# Mutating an antibody Fv against a winged helix-turn-helix regulator

The target is a winged helix-turn-helix transcriptional regulator from Candidatus Faecousia sp.

Target sequence: MTQSKFGVCPLFTFEKIISGKWMLPVLHRVEQNDGIRFGALLRCFPEITKATLTKQLRKLERVGFVSRTEREGYPRNVEYHLTAVGQEFLRVFSKVEDWCEIYLSDKAERQAKASSQQEGT

Starting Fv, with each chain numbered sequentially: VH: EVQLQQSGAELVRPGALVKLSCKASGFTFTDSNIHWVKQRPEQGLEWIGWIILSFDKTIYDPRFRGKASITADTSSNTAYLQLSSLTSEDAAVYYCATSRHPLYSLMDYWGQGTTLTVSA VL: DIQMTQSPSSLFASLGGKVTITCKASQDIGSLLAWFQHKPGKGPRLLIHYASVREPGIPSRFSGSGSGRDYSFSISNLEPEDIATYYCLQYLFLRTFGGGTKLEIK

Predicted complex (target, then binder):
Amino acid sequence: MTQSKFGVCPLFTFEKIISGKWMLPVLHRVEQNDGIRFGALLRCFPEITKATLTKQLRKLERVGFVSRTEREGYPRNVEYHLTAVGQEFLRVFSKVEDWCEIYLSDKAERQAKASSQQEGT
Amino acid sequence: EVQLQQSGAELVRPGALVKLSCKASGFTFTDSNIHWVKQRPEQGLEWIGWIILSFDKTIYDPRFRGKASITADTSSNTAYLQLSSLTSEDAAVYYCATSRHPLYSLMDYWGQGTTLTVSA
Amino acid sequence: DIQMTQSPSSLFASLGGKVTITCKASQDIGSLLAWFQHKPGKGPRLLIHYASVREPGIPSRFSGSGSGRDYSFSISNLEPEDIATYYCLQYLFLRTFGGGTKLEIK
Repeated sequence: MTQSKFGVCPLFTFEKIISGKWMLPVLHRVEQNDGIRFGALLRCFPEITKATLTKQLRKLERVGFVSRTEREGYPRNVEYHLTAVGQEFLRVFSKVEDWCEIYLSDKAERQAKASSQQEGT
Repeated sequence: EVQLQQSGAELVRPGALVKLSCKASGFTFTDSNIHWVKQRPEQGLEWIGWIILSFDKTIYDPRFRGKASITADTSSNTAYLQLSSLTSEDAAVYYCATSRHPLYSLMDYWGQGTTLTVSA
Repeated sequence: DIQMTQSPSSLFASLGGKVTITCKASQDIGSLLAWFQHKPGKGPRLLIHYASVREPGIPSRFSGSGSGRDYSFSISNLEPEDIATYYCLQYLFLRTFGGGTKLEIK
């Protein structure tokens, strides 16, 4: 049984969108360089394969965060653009990152305090 | 156009307190993070901390706890760095910085710096 | 605390040449590493993030690489405008600059 129905759980939908190692880094790079070409993207990520990058870009197109423009000519010119929806998503995710920074800072402080108390005994 | 305008040079005595300012324009201040960075000529750049304005929270490098206090005034779009109990080690150029990108707060825009001199 | 060890502290190089600067982190930072250029009288300029991703407008003669704890930054075809001090920055947890590398060109 699939959980692909939209609107069943907004948080579950969000989790599915953000999953994967490369989705956010690739989306961020498109945001930084609107109209970036596939070759330039591939060179930005030395560890990614061509097949994996293609898959990530198709996912980003499918969810509506990135649009693809293919220009005629030689060599083939495929450009990727951040959509308005993709821009909105990045603003939302920025707040999640801010919260994570605060959470991790508080956690590290509590952990340092606990270690200091153990050493003092 | 993103701009961070920092206050003018300061000359202060040891043991005193100083408050440096960083006025922001060209972006939504309340959705931003403002970093403060210390530069001494022979020691390079040191990250002091940042204020996360959407949560009204401030995070410091442990080396600056008790030395630095970062605040902001959203009515004037101004961030502040307060330094207490000044010593010669605090004499430096202080920068504020922010990011236009939503991810990672990468400090891609910087103020021009404020020179702080501490004299006996 | 994540510490960053940057080397060398200074370099001399010829126009048109190539230099390489390294940073080593005290722990794995997952490629969450940036490179900055700092010229006197100006604020630092972000060049590279994610270890290897150039900022918009940064020429391809600036490059970064590395993973885990070990990172490199290179400038090829050196130009007079490249005279500056260069810093790495980790941003996995808090922010930590490397000690800097002063580049001079003849």

All structures and binding outcomes here are computed predictions, not measurements.

## Light-chain R54F

The likely effect of R54F is stronger predicted binding. In CDR-L2, Arg54 makes only a backbone hydrogen bond to target Arg29. Phe54 instead bonds backbone to backbone with target Cys44 and rests against Cys44 and Pro46, a largely nonpolar patch that plausibly suits the ring. Nearby, light-chain Ser52 gains contact with target Glu47, while light-chain Val53 leaves Cys44. This mutant becomes the best design so far.

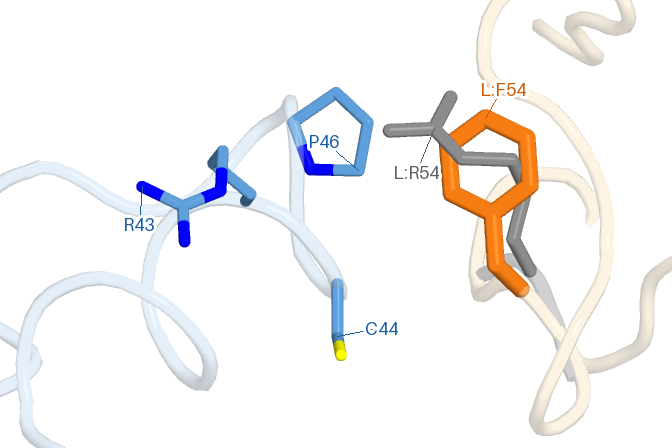
Light-chain R54F, with the old side chain in gray overlaid on the new pose, the new one in orange, and target Arg43, Cys44 and Pro46 in blue. Throughout, dashed lines are the polar contacts of just the one model drawn; the discussion ignores those that don't recur across predictions.

## Heavy-chain P102K

Looking at P102K, the predicted binding verdict is neutral. Pro102 in CDR-H3 touches target His28 and Leu90 and hydrogen-bonds through its backbone to Ser94. Lysine keeps only the Leu90 contact, which suggests that the others are dispensable here. Proline stays.

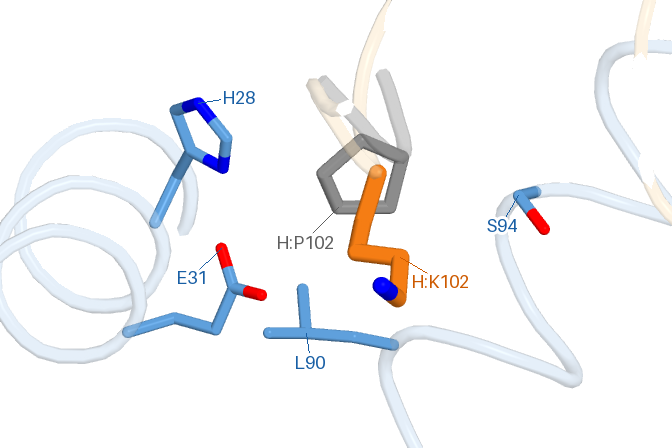
Heavy-chain P102K with target His28, Glu31, Leu90 and Ser94.

## Heavy-chain S54Y

S54Y seems binding-neutral in the prediction. Both residues lie against target Lys95 from CDR-H2, but tyrosine gives up serine's hydrogen bond to target Asp98, and heavy-chain Pro102 loses its bond to target Ser94. The larger side chain finds no new partner and is not kept.

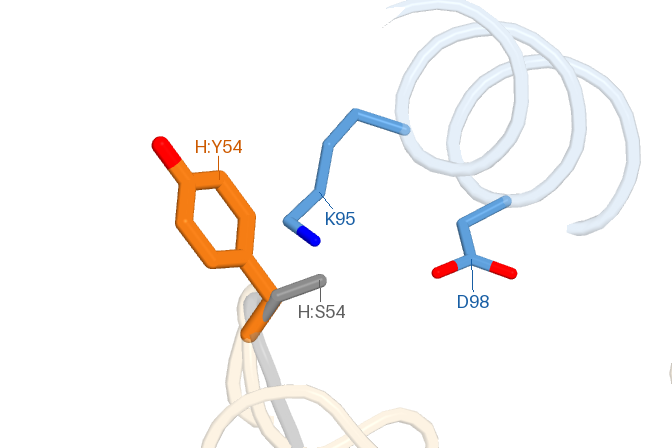
Heavy-chain S54Y beside target Lys95 and Asp98.

## Heavy-chain H101R

Judged against the best design so far, H101R confers essentially no change in predicted binding. His101 in CDR-H3 touches and hydrogen-bonds to target His28. Arginine reaches elsewhere, bonding to the backbone of target Ser94 and forming a salt bridge with Asp98. One set of interactions apparently just replaces another, and histidine stays.

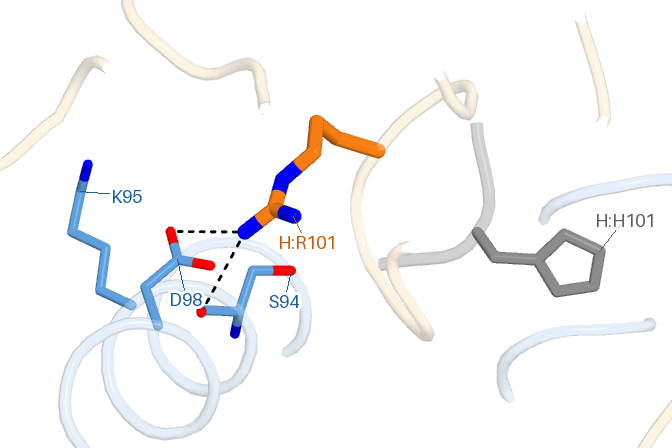
Heavy-chain H101R, with the old binder overlaid on the new pose, near target Ser94, Lys95 and Asp98.

## Heavy-chain Y104F + light-chain V53I

What Y104F + V53I is predicted to do to binding is improve it. Heavy-chain Phe104 keeps tyrosine's backbone hydrogen bond to target Glu97 and also settles against Leu24, Pro25 and His28, perhaps more easily without the hydroxyl. Light-chain Ile53 touches target Phe45, as valine does.

Meanwhile, heavy-chain His101 moves its hydrogen bond from target His28 to Glu31, and heavy-chain Pro102 loses its bond to target Ser94. Neither mutation can be credited alone, and both are carried forward.

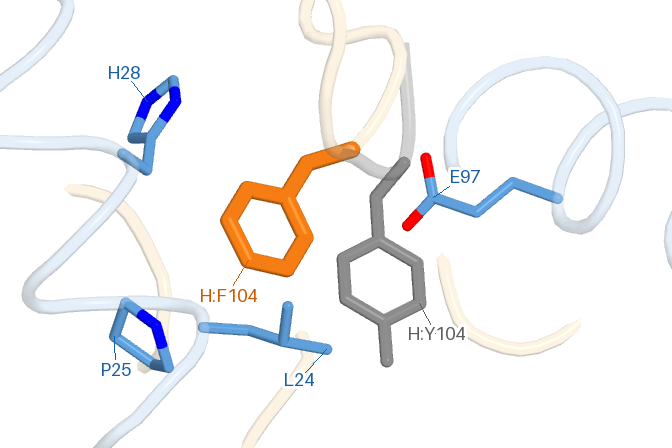
Heavy-chain Y104F with target Leu24, Pro25, His28 and Glu97.

## Heavy-chain H101Q + light-chain E55Q

The expected effect of H101Q + E55Q is that binding gets much weaker. Heavy-chain His101 lies against target His28, Glu31 and Gln32 and hydrogen-bonds to Glu31, whereas glutamine only grazes them. In CDR-L2, light-chain Gln55 loses the hydrogen bond that glutamate makes to target Gln32. Loosening the same stretch of helix from two loops may explain why such mild substitutions cost so much. Both are dropped.

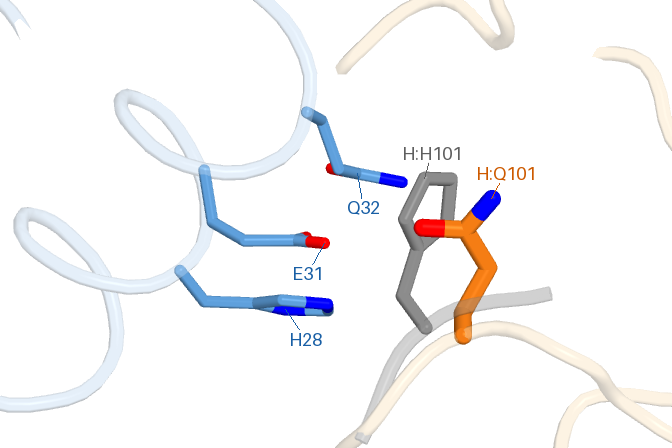
Heavy-chain H101Q beside target His28, Glu31 and Gln32.

## Heavy-chain F55Y + light-chain I53T

F55Y + I53T seems to hurt predicted binding badly. In CDR-H2, heavy-chain Tyr55 retains phenylalanine's contacts with target Asp98, Trp99 and Ile102, and trades packing against Lys95 for a hydrogen bond to its backbone. Light-chain Thr53 only brushes target Cys44 and Phe45, giving up isoleucine's hold on Phe45. Heavy-chain Phe104 also leaves target Leu24 and Pro25.

Both mutations put a hydroxyl near nonpolar surface, which may be costly, but their effects cannot be separated. Neither is kept.

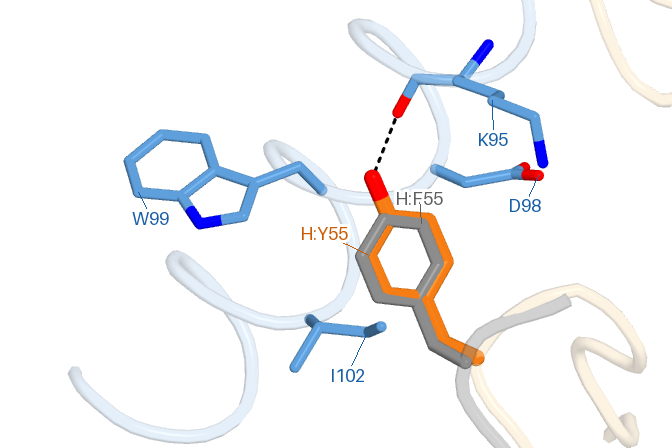
Heavy-chain F55Y with target Lys95, Asp98, Trp99 and Ile102.

## Heavy-chain N33R

For N33R, the computed binding verdict is neutral. Asn33 in CDR-H1 hydrogen-bonds to target Asp98. Arginine turns this into a salt bridge and adds a bond to the backbone of target Ser94. The cost of stripping water from the charged groups may cancel the gain. The best design so far is unchanged.

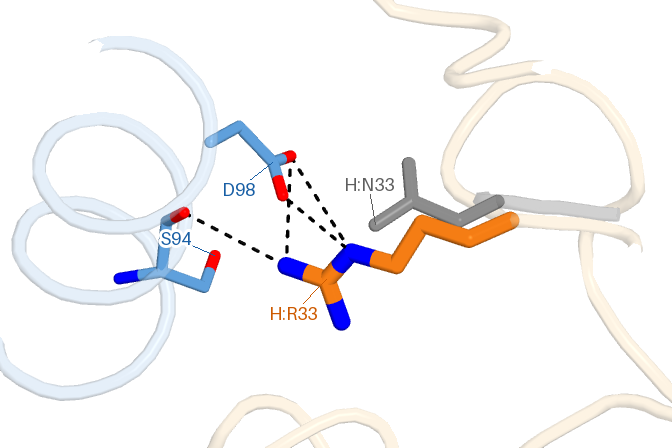
Heavy-chain N33R beside target Ser94 and Asp98.

## Heavy-chain I52V + light-chain E55P

Judged against the best design so far, I52V + E55P confers diminished predicted binding. Heavy-chain Val52 in CDR-H2 preserves isoleucine's contacts with target Asp98 and Ile102. Light-chain Pro55 cannot reproduce glutamate's hydrogen bond to target Gln32 and finds no lasting partner. Heavy-chain His101 also loses packing against target His28 and Glu31. Proline looks the likelier cause, though it is not tested alone, and both mutations are dropped.

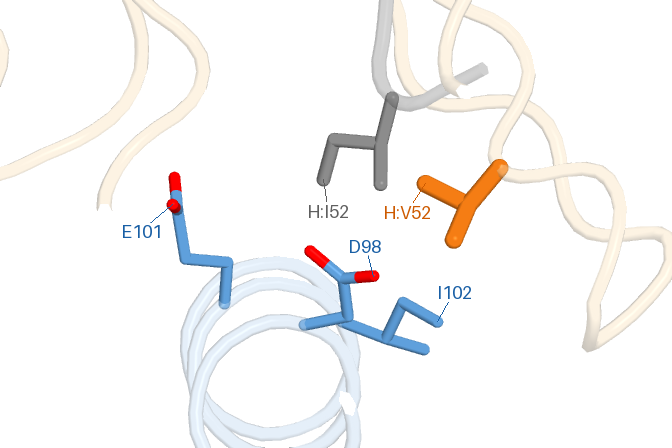
Heavy-chain I52V with target Asp98, Glu101 and Ile102.

## Heavy-chain F104Y + light-chain F54Y

The likely effect of F104Y + F54Y is much weaker modelled binding. Heavy-chain Tyr104 keeps the backbone bond to target Glu97 but loses Leu24, Pro25 and His28. Light-chain Tyr54 leaves target Cys44 and Pro46 and makes only a backbone bond to Arg29, as the original arginine does. Each ring gains just a hydroxyl, yet two patches of packing disappear, which probably explains the decline. Both phenylalanines stay.

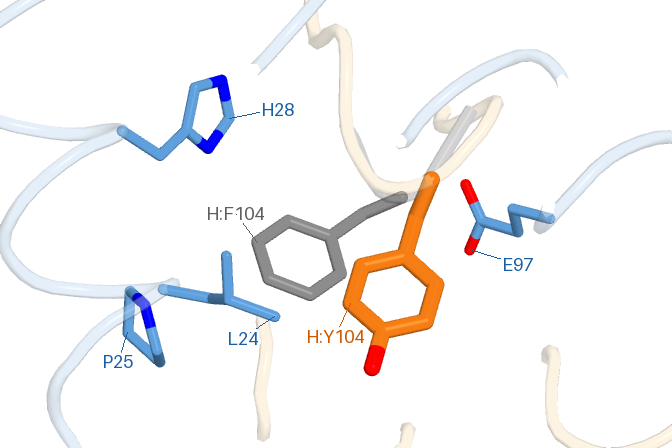
Heavy-chain F104Y near target Leu24, Pro25, His28 and Glu97.

## Heavy-chain F55L

What F55L is expected to do to binding is reduce it. Leucine still meets target Asp98, Trp99 and Ile102 but no longer reaches Lys95, so the broader aromatic ring probably covers this helix better. Farther away, heavy-chain His101 loses target Glu31 and Gln32 and bonds to His28, so the cost may not be purely local. Phenylalanine is retained.

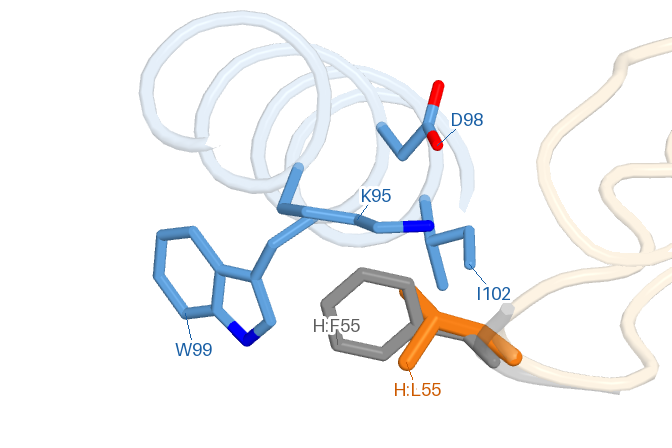
Heavy-chain F55L with target Lys95, Asp98, Trp99 and Ile102.

## Heavy-chain N33R + H101Y

Looking at N33R + H101Y, the predicted binding verdict is favorable. Arg33 again replaces asparagine's hydrogen bond with a salt bridge to target Asp98 and bonds to the Ser94 backbone. Tyr101 loses histidine's hydrogen bond to target Glu31 but still lies across His28, Glu31 and Gln32. Heavy-chain Leu103 gains contact with target Ser94.

Because N33R alone is neutral in the same background, the gain appears to need tyrosine, either by itself or together with arginine. Its larger ring may fit this surface better. The double mutant becomes the best design so far.

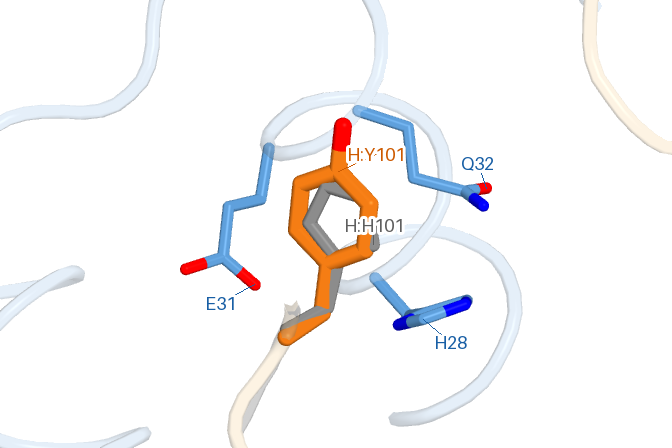
Heavy-chain H101Y beside target His28, Glu31 and Gln32.

## Heavy-chain I52V + light-chain F54W

I52V + F54W seems neutral for predicted binding. Heavy-chain Val52 again keeps contact with target Asp98 and Ile102. Light-chain Trp54 still covers target Cys44 and Pro46 and extends to Arg43, while its backbone bond switches from Cys44 to Arg29. Heavy-chain Arg33 and Ser54 lose their hydrogen bonds to target Ser94 and Asp98, respectively. Both substitutions may be tolerated, or their effects may offset. Neither is carried forward.

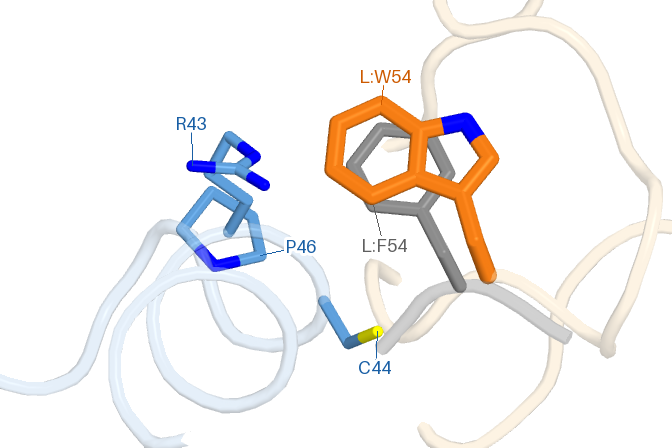
Light-chain F54W with target Arg43, Cys44 and Pro46.

## Heavy-chain F104Y

Judged against the best design so far, F104Y confers little change in modelled binding. Tyrosine keeps target His28 and the backbone bond to Glu97 but loses Leu24 and Pro25. In possible compensation, light-chain Tyr50 picks up target Pro25, and the backbone of light-chain Leu94 bonds to target Glu101.

This casts suspicion on light-chain F54Y in the earlier double mutant, although the background has since changed. Phe104 stays.

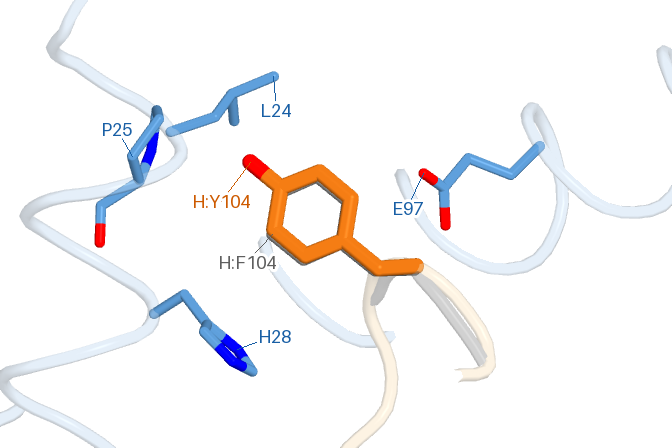
Heavy-chain F104Y beside target Leu24, Pro25, His28 and Glu97.

## Heavy-chain L103Y

What L103Y does to predicted binding is reduce it. Leu103 in CDR-H3 nestles among target Leu24, Leu90, Phe93 and Ser94. Tyrosine lies instead against target Glu97 and Glu101, hydrogen-bonding to the latter. It may be too long or too polar for leucine's mostly hydrophobic site. Even a new salt bridge from heavy-chain Arg100 to target Glu31 does not make up the loss, and leucine stays.

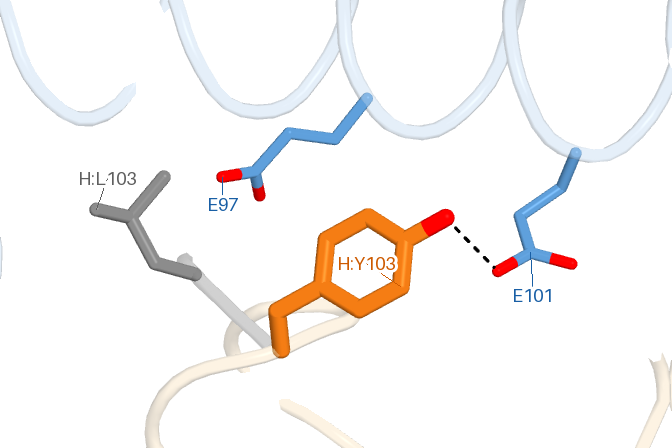
Heavy-chain L103Y, with the old binder overlaid on the new pose, near target Glu97 and Glu101.

## Heavy-chain Y101K + light-chain P56L

The expected effect of Y101K + P56L is that binding gets much weaker. Heavy-chain Lys101 touches and hydrogen-bonds to target Gln32 but abandons tyrosine's contacts with His28 and Glu31. Light-chain Pro56 in CDR-L2 rests against target Arg29 and Gln32, whereas leucine makes no persistent contact. Heavy-chain Phe104 also loses target Leu24 and Pro25. Reduced packing along this helix is the probable cause, though neither mutation is isolated. Both are dropped.

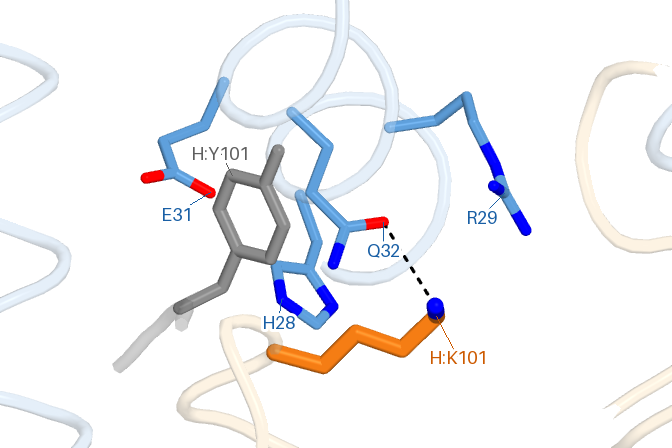
Heavy-chain Y101K with target His28, Arg29, Glu31 and Gln32.

## The final design

The best design overall carries heavy-chain N33R + H101Y + Y104F and light-chain V53I + R54F. It is predicted to bind far better than the starting Fv, and its interface is modelled with confidence.

Final sequence: VH: EVQLQQSGAELVRPGALVKLSCKASGFTFTDSRIHWVKQRPEQGLEWIGWIILSFDKTIYDPRFRGKASITADTSSNTAYLQLSSLTSEDAAVYYCATSRYPLFSLMDYWGQGTTLTVSA VL: DIQMTQSPSSLFASLGGKVTITCKASQDIGSLLAWFQHKPGKGPRLLIHYASIFEPGIPSRFSGSGSGRDYSFSISNLEPEDIATYYCLQYLFLRTFGGGTKLEIK

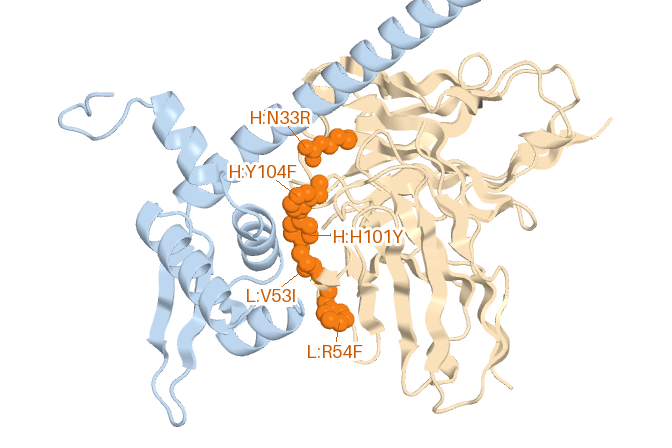
The whole final complex, with the target in pale blue, the binder in pale orange and side chains that differ from the start as orange spheres.

## What this target wants from a binder

The predictions favor close packing by CDR-H3 across the target's helices. Heavy-chain position 103 prefers leucine to tyrosine among target Leu24, Leu90 and Phe93. Heavy-chain position 101 does best with tyrosine over target His28, Glu31 and Gln32, accompanied by heavy-chain Arg33 at target Asp98. Heavy-chain position 104 holds target Glu97 through its backbone and accepts phenylalanine or tyrosine in the final background. In CDR-H2, heavy-chain Phe55 is favored over leucine against target Trp99 and Ile102.

On the light chain, the favored arrangement places Ile53 against target Phe45 and Phe54, or possibly tryptophan, against target Cys44 and Pro46. Light-chain Glu55 and Pro56 remain beside target Gln32. The final model also has salt bridges from heavy-chain Asp31 to target Lys95 and from light-chain Arg95 to target Glu101, though their importance is untested.

The predictions caution against light-chain Thr53, Tyr54, Gln55, Pro55 and Leu56, and against glutamine or lysine at heavy-chain position 101, although each appears only in a double mutant. No single mutation that adds a salt bridge improves predicted binding. What the predictions favor most consistently is keeping well-fitted rings and nonpolar side chains against the target's helices and the loop around its Phe45.